# A helical minibinder on the surface of a ChrR-like cupin

A tyrosine in the target's N-terminal loop is the most distinctive feature of this site, with side chains from separate parts of the binder gathered around it. The target is a ChrR-like cupin domain-containing protein from Ilumatobacter, and its partner is a three-helix minibinder of 74 residues.

Target sequence: MGYRSDMTDPETNTAAPTGWTFTDSGAVDWQPIAEKASMKVLGIADGKMIATFKFDAGYVGGVHHHEEPEFSYILEGSMTSQGVHMDAGHAYAAQTGTTHDDFRSETGCTLVSVFKIPG

Starting binder: SPALHRLWANILLAVYVYQQARANGDQELIRMYKDISARYLAIKADPNPDPKDEEKLMKKLEELFALFRKRMAQ

That tyrosine is target Y3, and binder Q20, N24, D26, F68, R71 and M72 all pack against it. The binder's first helix also lies across the target's strands, covering M39, V41, I44, M49 and F115, while its second helix touches target P32 through A34. All structures and outcomes here are model predictions, untested by experiment. Each step makes one or more mutations in the running best binder, which is initially the starting design.

## The strand face and its edge

Step 1 combines Q19H, N24D and L41Y, and predicted binding is much weaker. In the running best, binder Q19 and N24 hydrogen-bond to the backbone of target V41 and R4, respectively, and binder L41 rests on target P32, I33 and A34. Histidine changes the bonding geometry, aspartate lacks the amide's donor, and tyrosine adds bulk. The variant has no reliable placement, and any of these could be responsible.

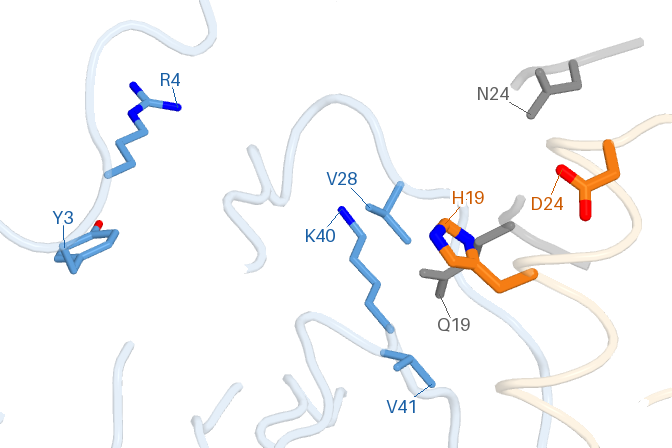
Binder Q19H and N24D near target Y3, R4, V28 and V41, with old side chains in gray, new ones in orange and target residues in blue. Dashes in these pictures mark polar contacts in a single prediction; the description keeps to bonds found in a majority of the models.

Step 2, V15Y, is strongly disfavored by the calculation. Binder V15 sits in the middle of the first helix's footprint, against target Q31, M39 and V41. With tyrosine there, the model finds no convincing complex, probably because the ring needs more room than the strands allow.

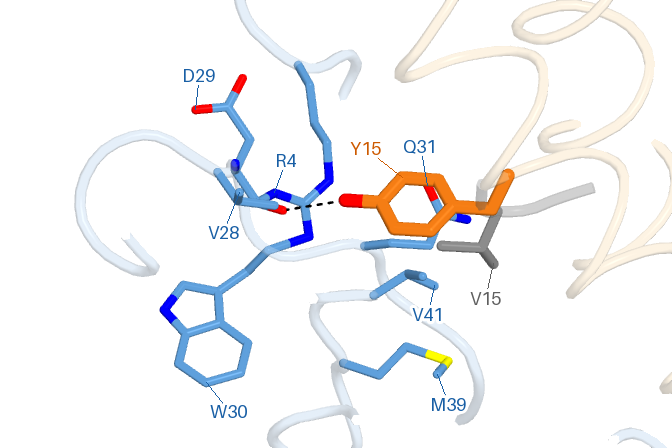
Binder V15Y among target V28, Q31, M39 and V41.

Step 3 makes L41I, which comes out behind in the prediction. Leucine spans target P32, I33 and A34, whereas isoleucine reaches only P32. The two are equally large, so branching nearer the backbone seems to cost coverage of this strand.

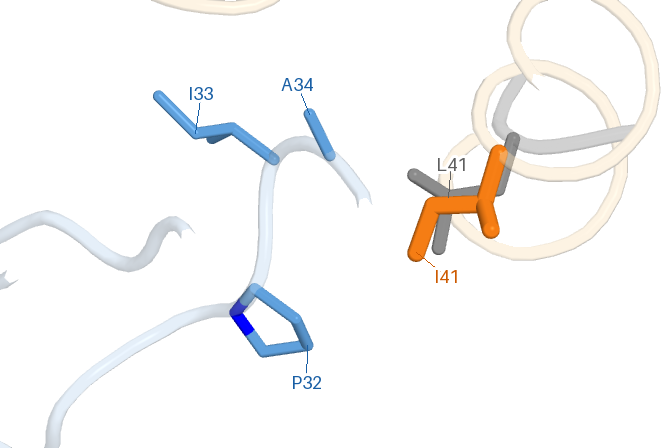
Binder L41I beside target P32, I33 and A34.

## Around target Y3 and Q31

With D26P, Y33F and R71M in step 4, the modelled interface deteriorates sharply. Binder D26 normally hydrogen-bonds to target Y3, binder R71 lies against the same tyrosine, and binder Y33 grazes target Q31. Each mutation removes a polar group, and proline also constrains the loop. The binder's position becomes uncertain, and the effects cannot be separated.

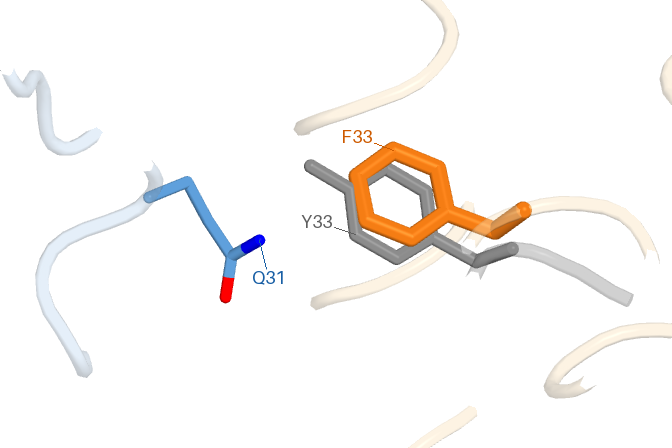
Binder Y33F next to target Q31.

Step 5 introduces A21L, and the variant is predicted to bind far more weakly. Binder A21 only brushes target Y3, yet leucine leaves no dependable binding arrangement. So faint a contact does not explain the loss, though a larger side chain may crowd the target's N-terminal loop or the binder's own helices.

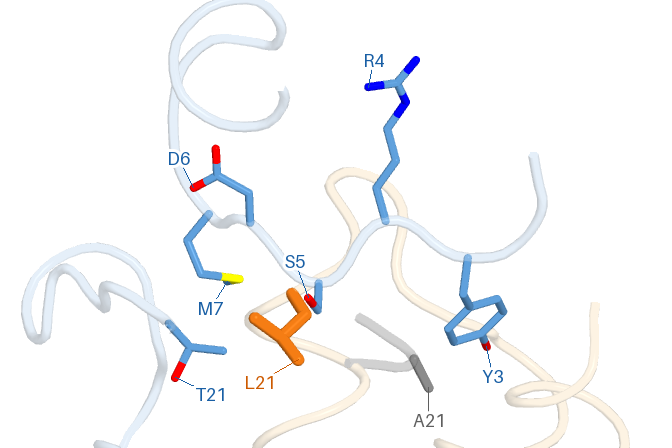
Binder A21L, laid onto the earlier design's pose, with target Y3 through M7 and T21.

Step 6 brings together Y18N, N24E and D26V and comes out far behind in the prediction. The original residues supply a ring against target Q31 and hydrogen bonds to target Y3 and the R4 backbone. Asparagine offers less packing surface, glutamate lacks an amide donor, and valine's side chain cannot hydrogen-bond. These are all plausible costs, but the variant docks too uncertainly to tell which matters.

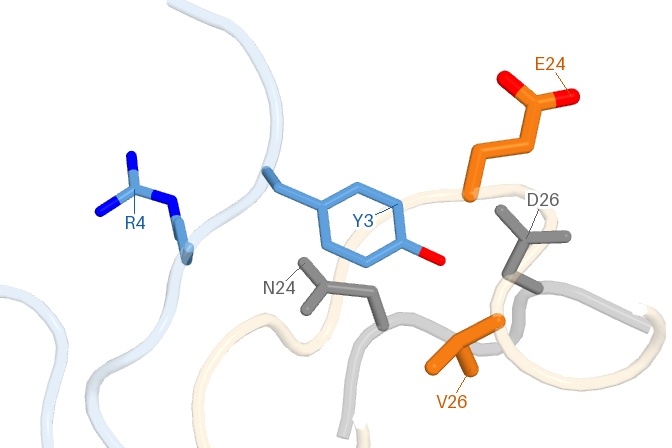
Binder N24E and D26V, superimposed on the earlier design's pose, beside target Y3 and R4.

Step 7, Q20E, leaves predicted binding about the same, and the running best stays. Glutamine touches target Y3 and S5, while the similarly shaped glutamate keeps only Y3. The position apparently tolerates both a negative charge and the loss of the serine contact.

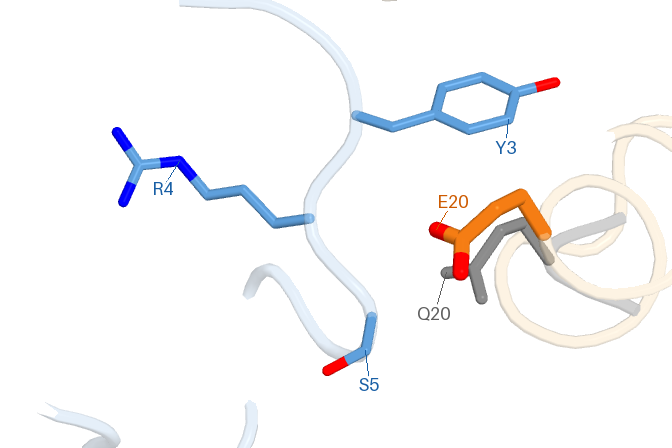
Binder Q20E alongside target Y3, R4 and S5.

In step 8, L29F is disfavored by the calculation. Binder L29, on the second helix, makes only glancing contact with target Y3, and phenylalanine makes no lasting target contact. Binder R71 and M72 also come away from Y3, which suggests that the ring disturbs how the third helix meets the tyrosine.

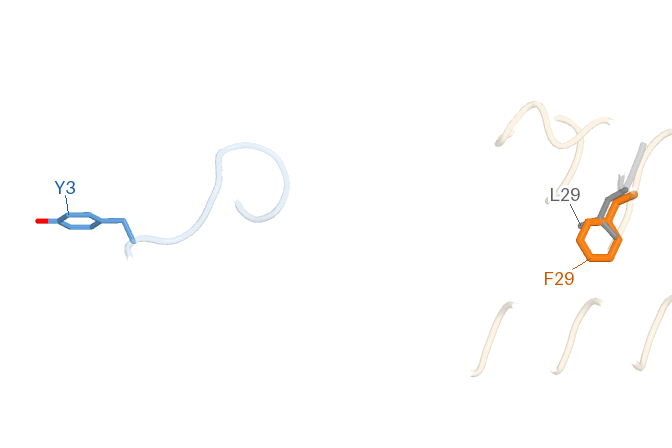
Binder L29F near target Y3.

## The patch around target P118

Step 9 is L13P, and predicted binding is weaker. Proline still touches target I117, as leucine does, and binder Q74 picks up target M1, so the contacts do not account for the decline. The likelier cause is the backbone, since proline lacks the amide hydrogen needed in the middle of a helix.

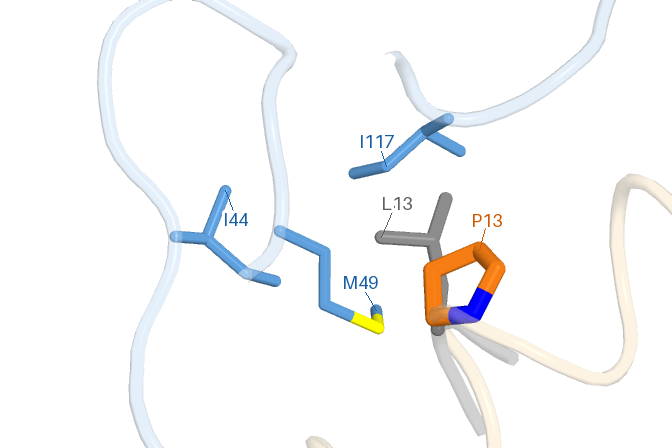
Binder L13P with target I44, M49 and I117.

Step 10 tries A9I, which comes out level in the prediction and is not kept. Alanine touches only target P118, and isoleucine extends that to F115 and I117. Binder L12 gains target I33, while binder L13 loses target I117. Part of the added packing may simply replace a neighbor's.

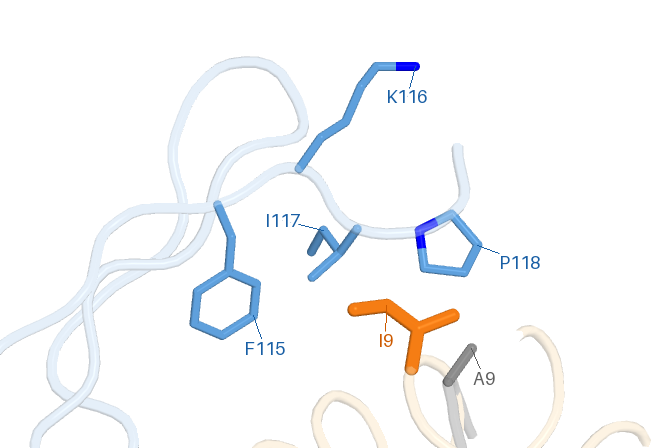
Binder A9I beside target F115 through P118.

Step 11 combines H5R, D26E and Y33V, and the calculation strongly disfavors it. Beforehand, binder H5 skims target E67 and P118, binder Y33 skims target Q31, and binder D26 hydrogen-bonds to target Y3. Afterward, no trustworthy complex emerges. Glutamate could overshoot the hydrogen bond, or valine could unsettle the second helix, but none of the mutations is isolated.

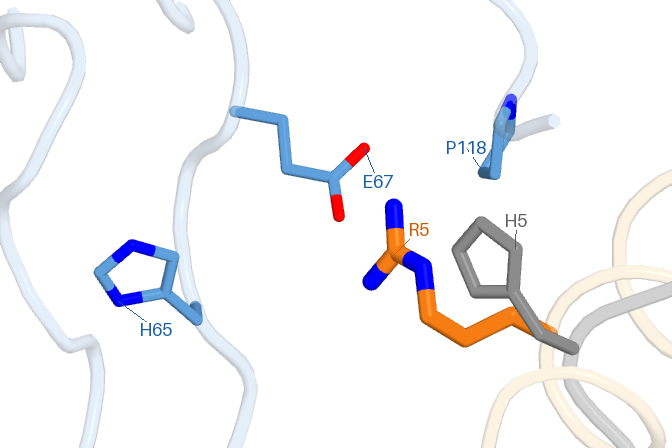
Binder H5R near target H65, E67 and P118.

Step 12 tries A9M, which is predicted to bind much more tightly and becomes the running best. Methionine keeps alanine's contact with target P118 and reaches target F115. Nearby, binder H5 settles on target H64 and binder N10 on target P118. Binder L12 gains target I33 and binder L13 loses target I117, but both shifts also accompany isoleucine at position 9. The difference is probably one of shape: a flexible, unbranched chain may fill this hydrophobic patch while letting the start of the helix sit closer.

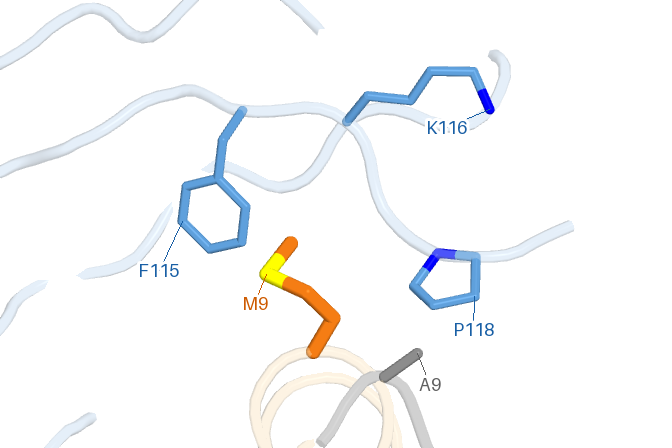
Binder A9M with target F115, K116 and P118.

## Target I33 and the neighboring strands

Step 13 adds W8F, I11F and Y40W, and the modelled interface improves. Binder F8 keeps the tryptophan's contact with target I33. Binder F11 packs against I33 and W40 hydrogen-bonds to its backbone, where their predecessors hardly reach it. Binder Y33 also gains a hydrogen bond to target Q31, and binder K44 takes over target A34 from binder L41, although binder L12 loses target I33 and F53. Enclosing this strand more fully plausibly outweighs those losses. The credit belongs to the set, and all three mutations join A9M in the running best.

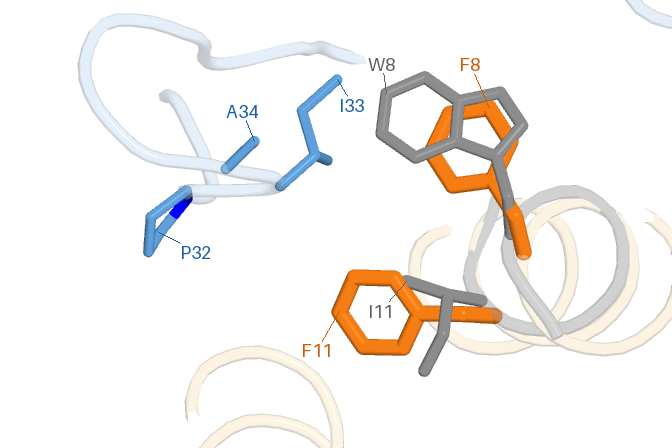
Binder W8F and I11F around target P32, I33 and A34.

Step 14 makes M9N, Y16G and L41N, and predicted binding is far weaker. These mutations remove hydrophobic side chains from target F115 and P118, from V41 and I44, and from P32 and I33, respectively. The model can no longer place the binder reliably, consistent with too little nonpolar surface remaining, and glycine may loosen the helix as well.

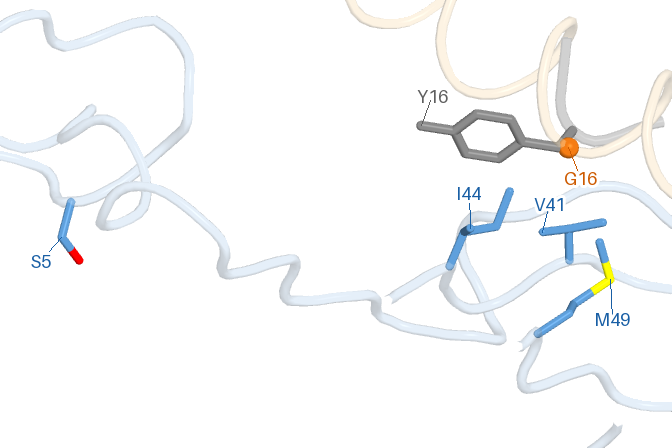
Binder Y16G opposite target S5, V41, I44 and M49.

With L12I, M72N and Q74W in step 15, the prediction is essentially unchanged, and the running best is retained. Binder I12 covers target M39 and F115 just as leucine does. Binder position 72 lets go of target Y3, and position 74 loses its backbone hydrogen bond to target G2. Binder Q20 also leaves target S5, and binder N24 leaves target Y3 and the R4 backbone. Some contacts along this loop therefore appear dispensable.

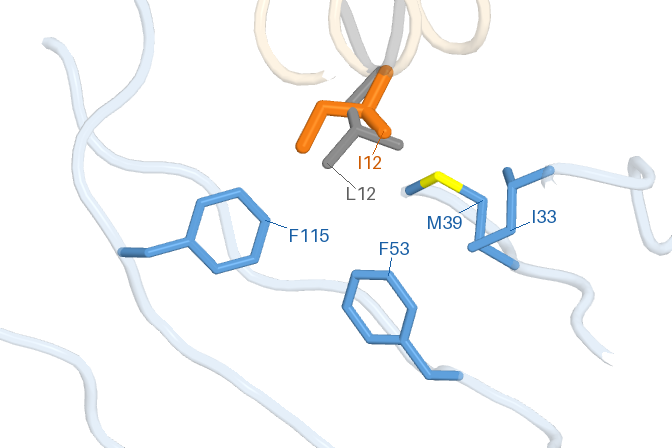
Binder L12I among target I33, M39, F53 and F115.

Step 16, comprising F11M, Y18L and N48D, comes out behind in the prediction. Binder L18 still meets target Q31, and binder position 48 has no stable target contact in either form. Binder M11, however, loses the phenylalanine's hold on target I33, while binder L41 and K44 come off target P32 through A34. Release of that strand is the likeliest cost, though it cannot be assigned to one mutation.

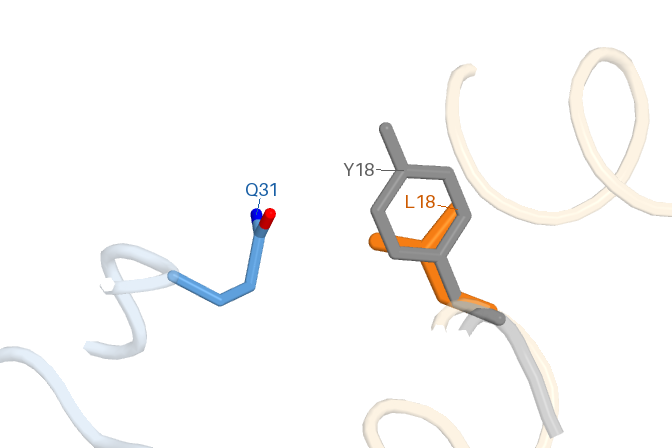
Binder Y18L beside target Q31.

## The N-terminal loop and the hydrophobic face

Step 17 combines M9V, N24Q and L41D, and the modelled interface deteriorates greatly. Binder V9 retains target P118 but falls short of F115. Binder Q24 stays on target Y3 without the hydrogen bond to the R4 backbone, and the charged D41 leaves target P32 and I33. Binder L12 regains target I33 and binder R22 forms a salt bridge with target D29, apparently too little to offset the lost hydrophobic packing.

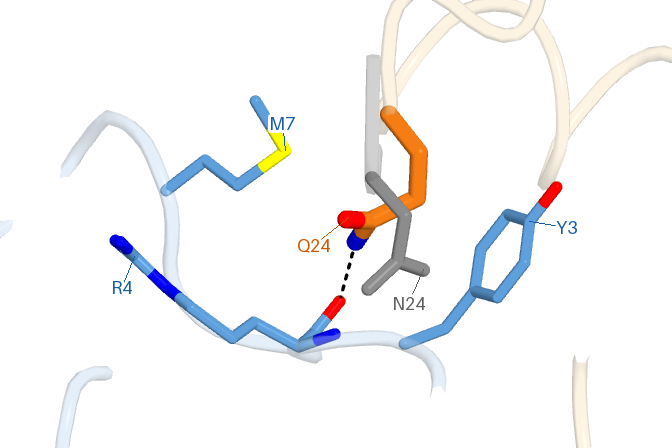
Binder N24Q near target Y3, R4 and M7.

Step 18 introduces S37L, R71I and Q74H, and the design is predicted to bind more weakly. Binder position 37 remains marginal to the interface, and I71 preserves contact with target Y3. Binder H74 only grazes target M1, without the backbone bond to G2. Elsewhere, binder F8 loses target I33, Q20 loses target S5, and N24 loses its bond to target R4. Similar loop losses are tolerated in step 15, so the I33 contact or the arginine itself may matter more.

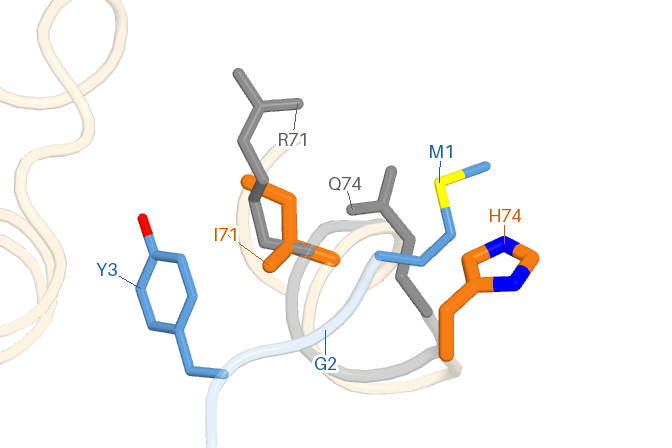
Binder R71I and Q74H with target M1, G2 and Y3.

In step 19, L13F, A21V and R71K are together disfavored by the calculation. Binder F13 packs against target I44 and I117, which leucine only skims, while binder L12 gains target M49 and R22 pairs with target D29. At the other end, binder V21 and K71 make no lasting target contact, D26 stops packing against target Y3, Q20 leaves target S5, and N24 loses its bond to target R4. A looser enclosure of Y3 seems to outweigh the gains on the strands.

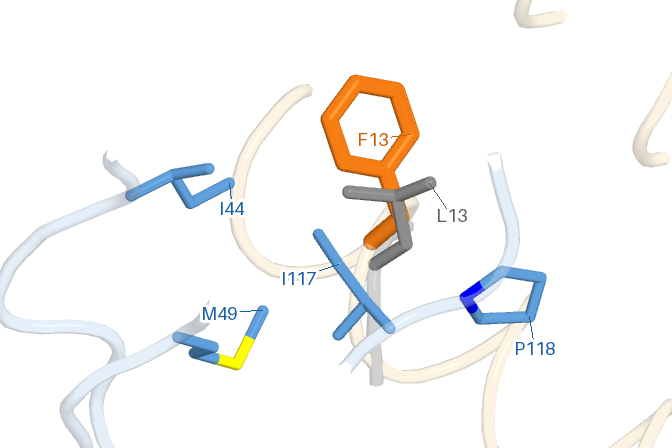
Binder L13F among target I44, M49, I117 and P118.

## The whole interface

The best design overall is the one from step 13. It carries W8F, A9M, I11F and Y40W, has a confidently modelled interface, and is predicted to bind much more tightly than the start.

Final binder: SPALHRLFMNFLLAVYVYQQARANGDQELIRMYKDISARWLAIKADPNPDPKDEEKLMKKLEELFALFRKRMAQ

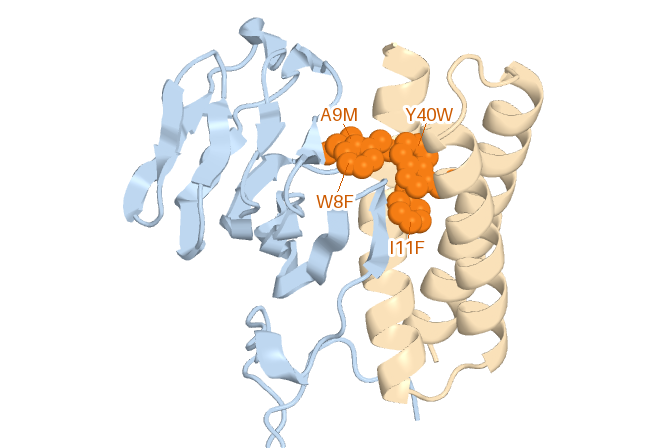
The final complex, with the target in pale blue, the binder in pale orange and side chains that differ from the start as orange spheres.

The predictions favor a first helix whose hydrophobic face closely matches the target's strands. The clearest preference is for methionine at binder position 9, against target F115 and P118, where isoleucine does no better than alanine. The favored design also has an aliphatic residue at position 12, a compact valine at 15, tyrosine at 16 over target V41 and I44, and glutamine at 19 bonding to the target V41 backbone. The evidence for positions 12, 16 and 19 comes only from combined mutations.

Along target P32 through A34, the calculation prefers leucine at binder position 41 and, as a group, F8, F11 and W40, which combine aromatic packing with a hydrogen bond to the target backbone. Around target Y3, it favors keeping binder A21 small and L29 aliphatic. Binder D26 and R71 also look worth preserving, though they are only ever changed alongside other residues, whereas positions 20, 72 and 74 tolerate some substitution.

The predictions argue against added bulk at binder positions 15, 21 and 29, against proline within the first helix, and against combinations that put short polar or charged side chains on the target's hydrophobic patches.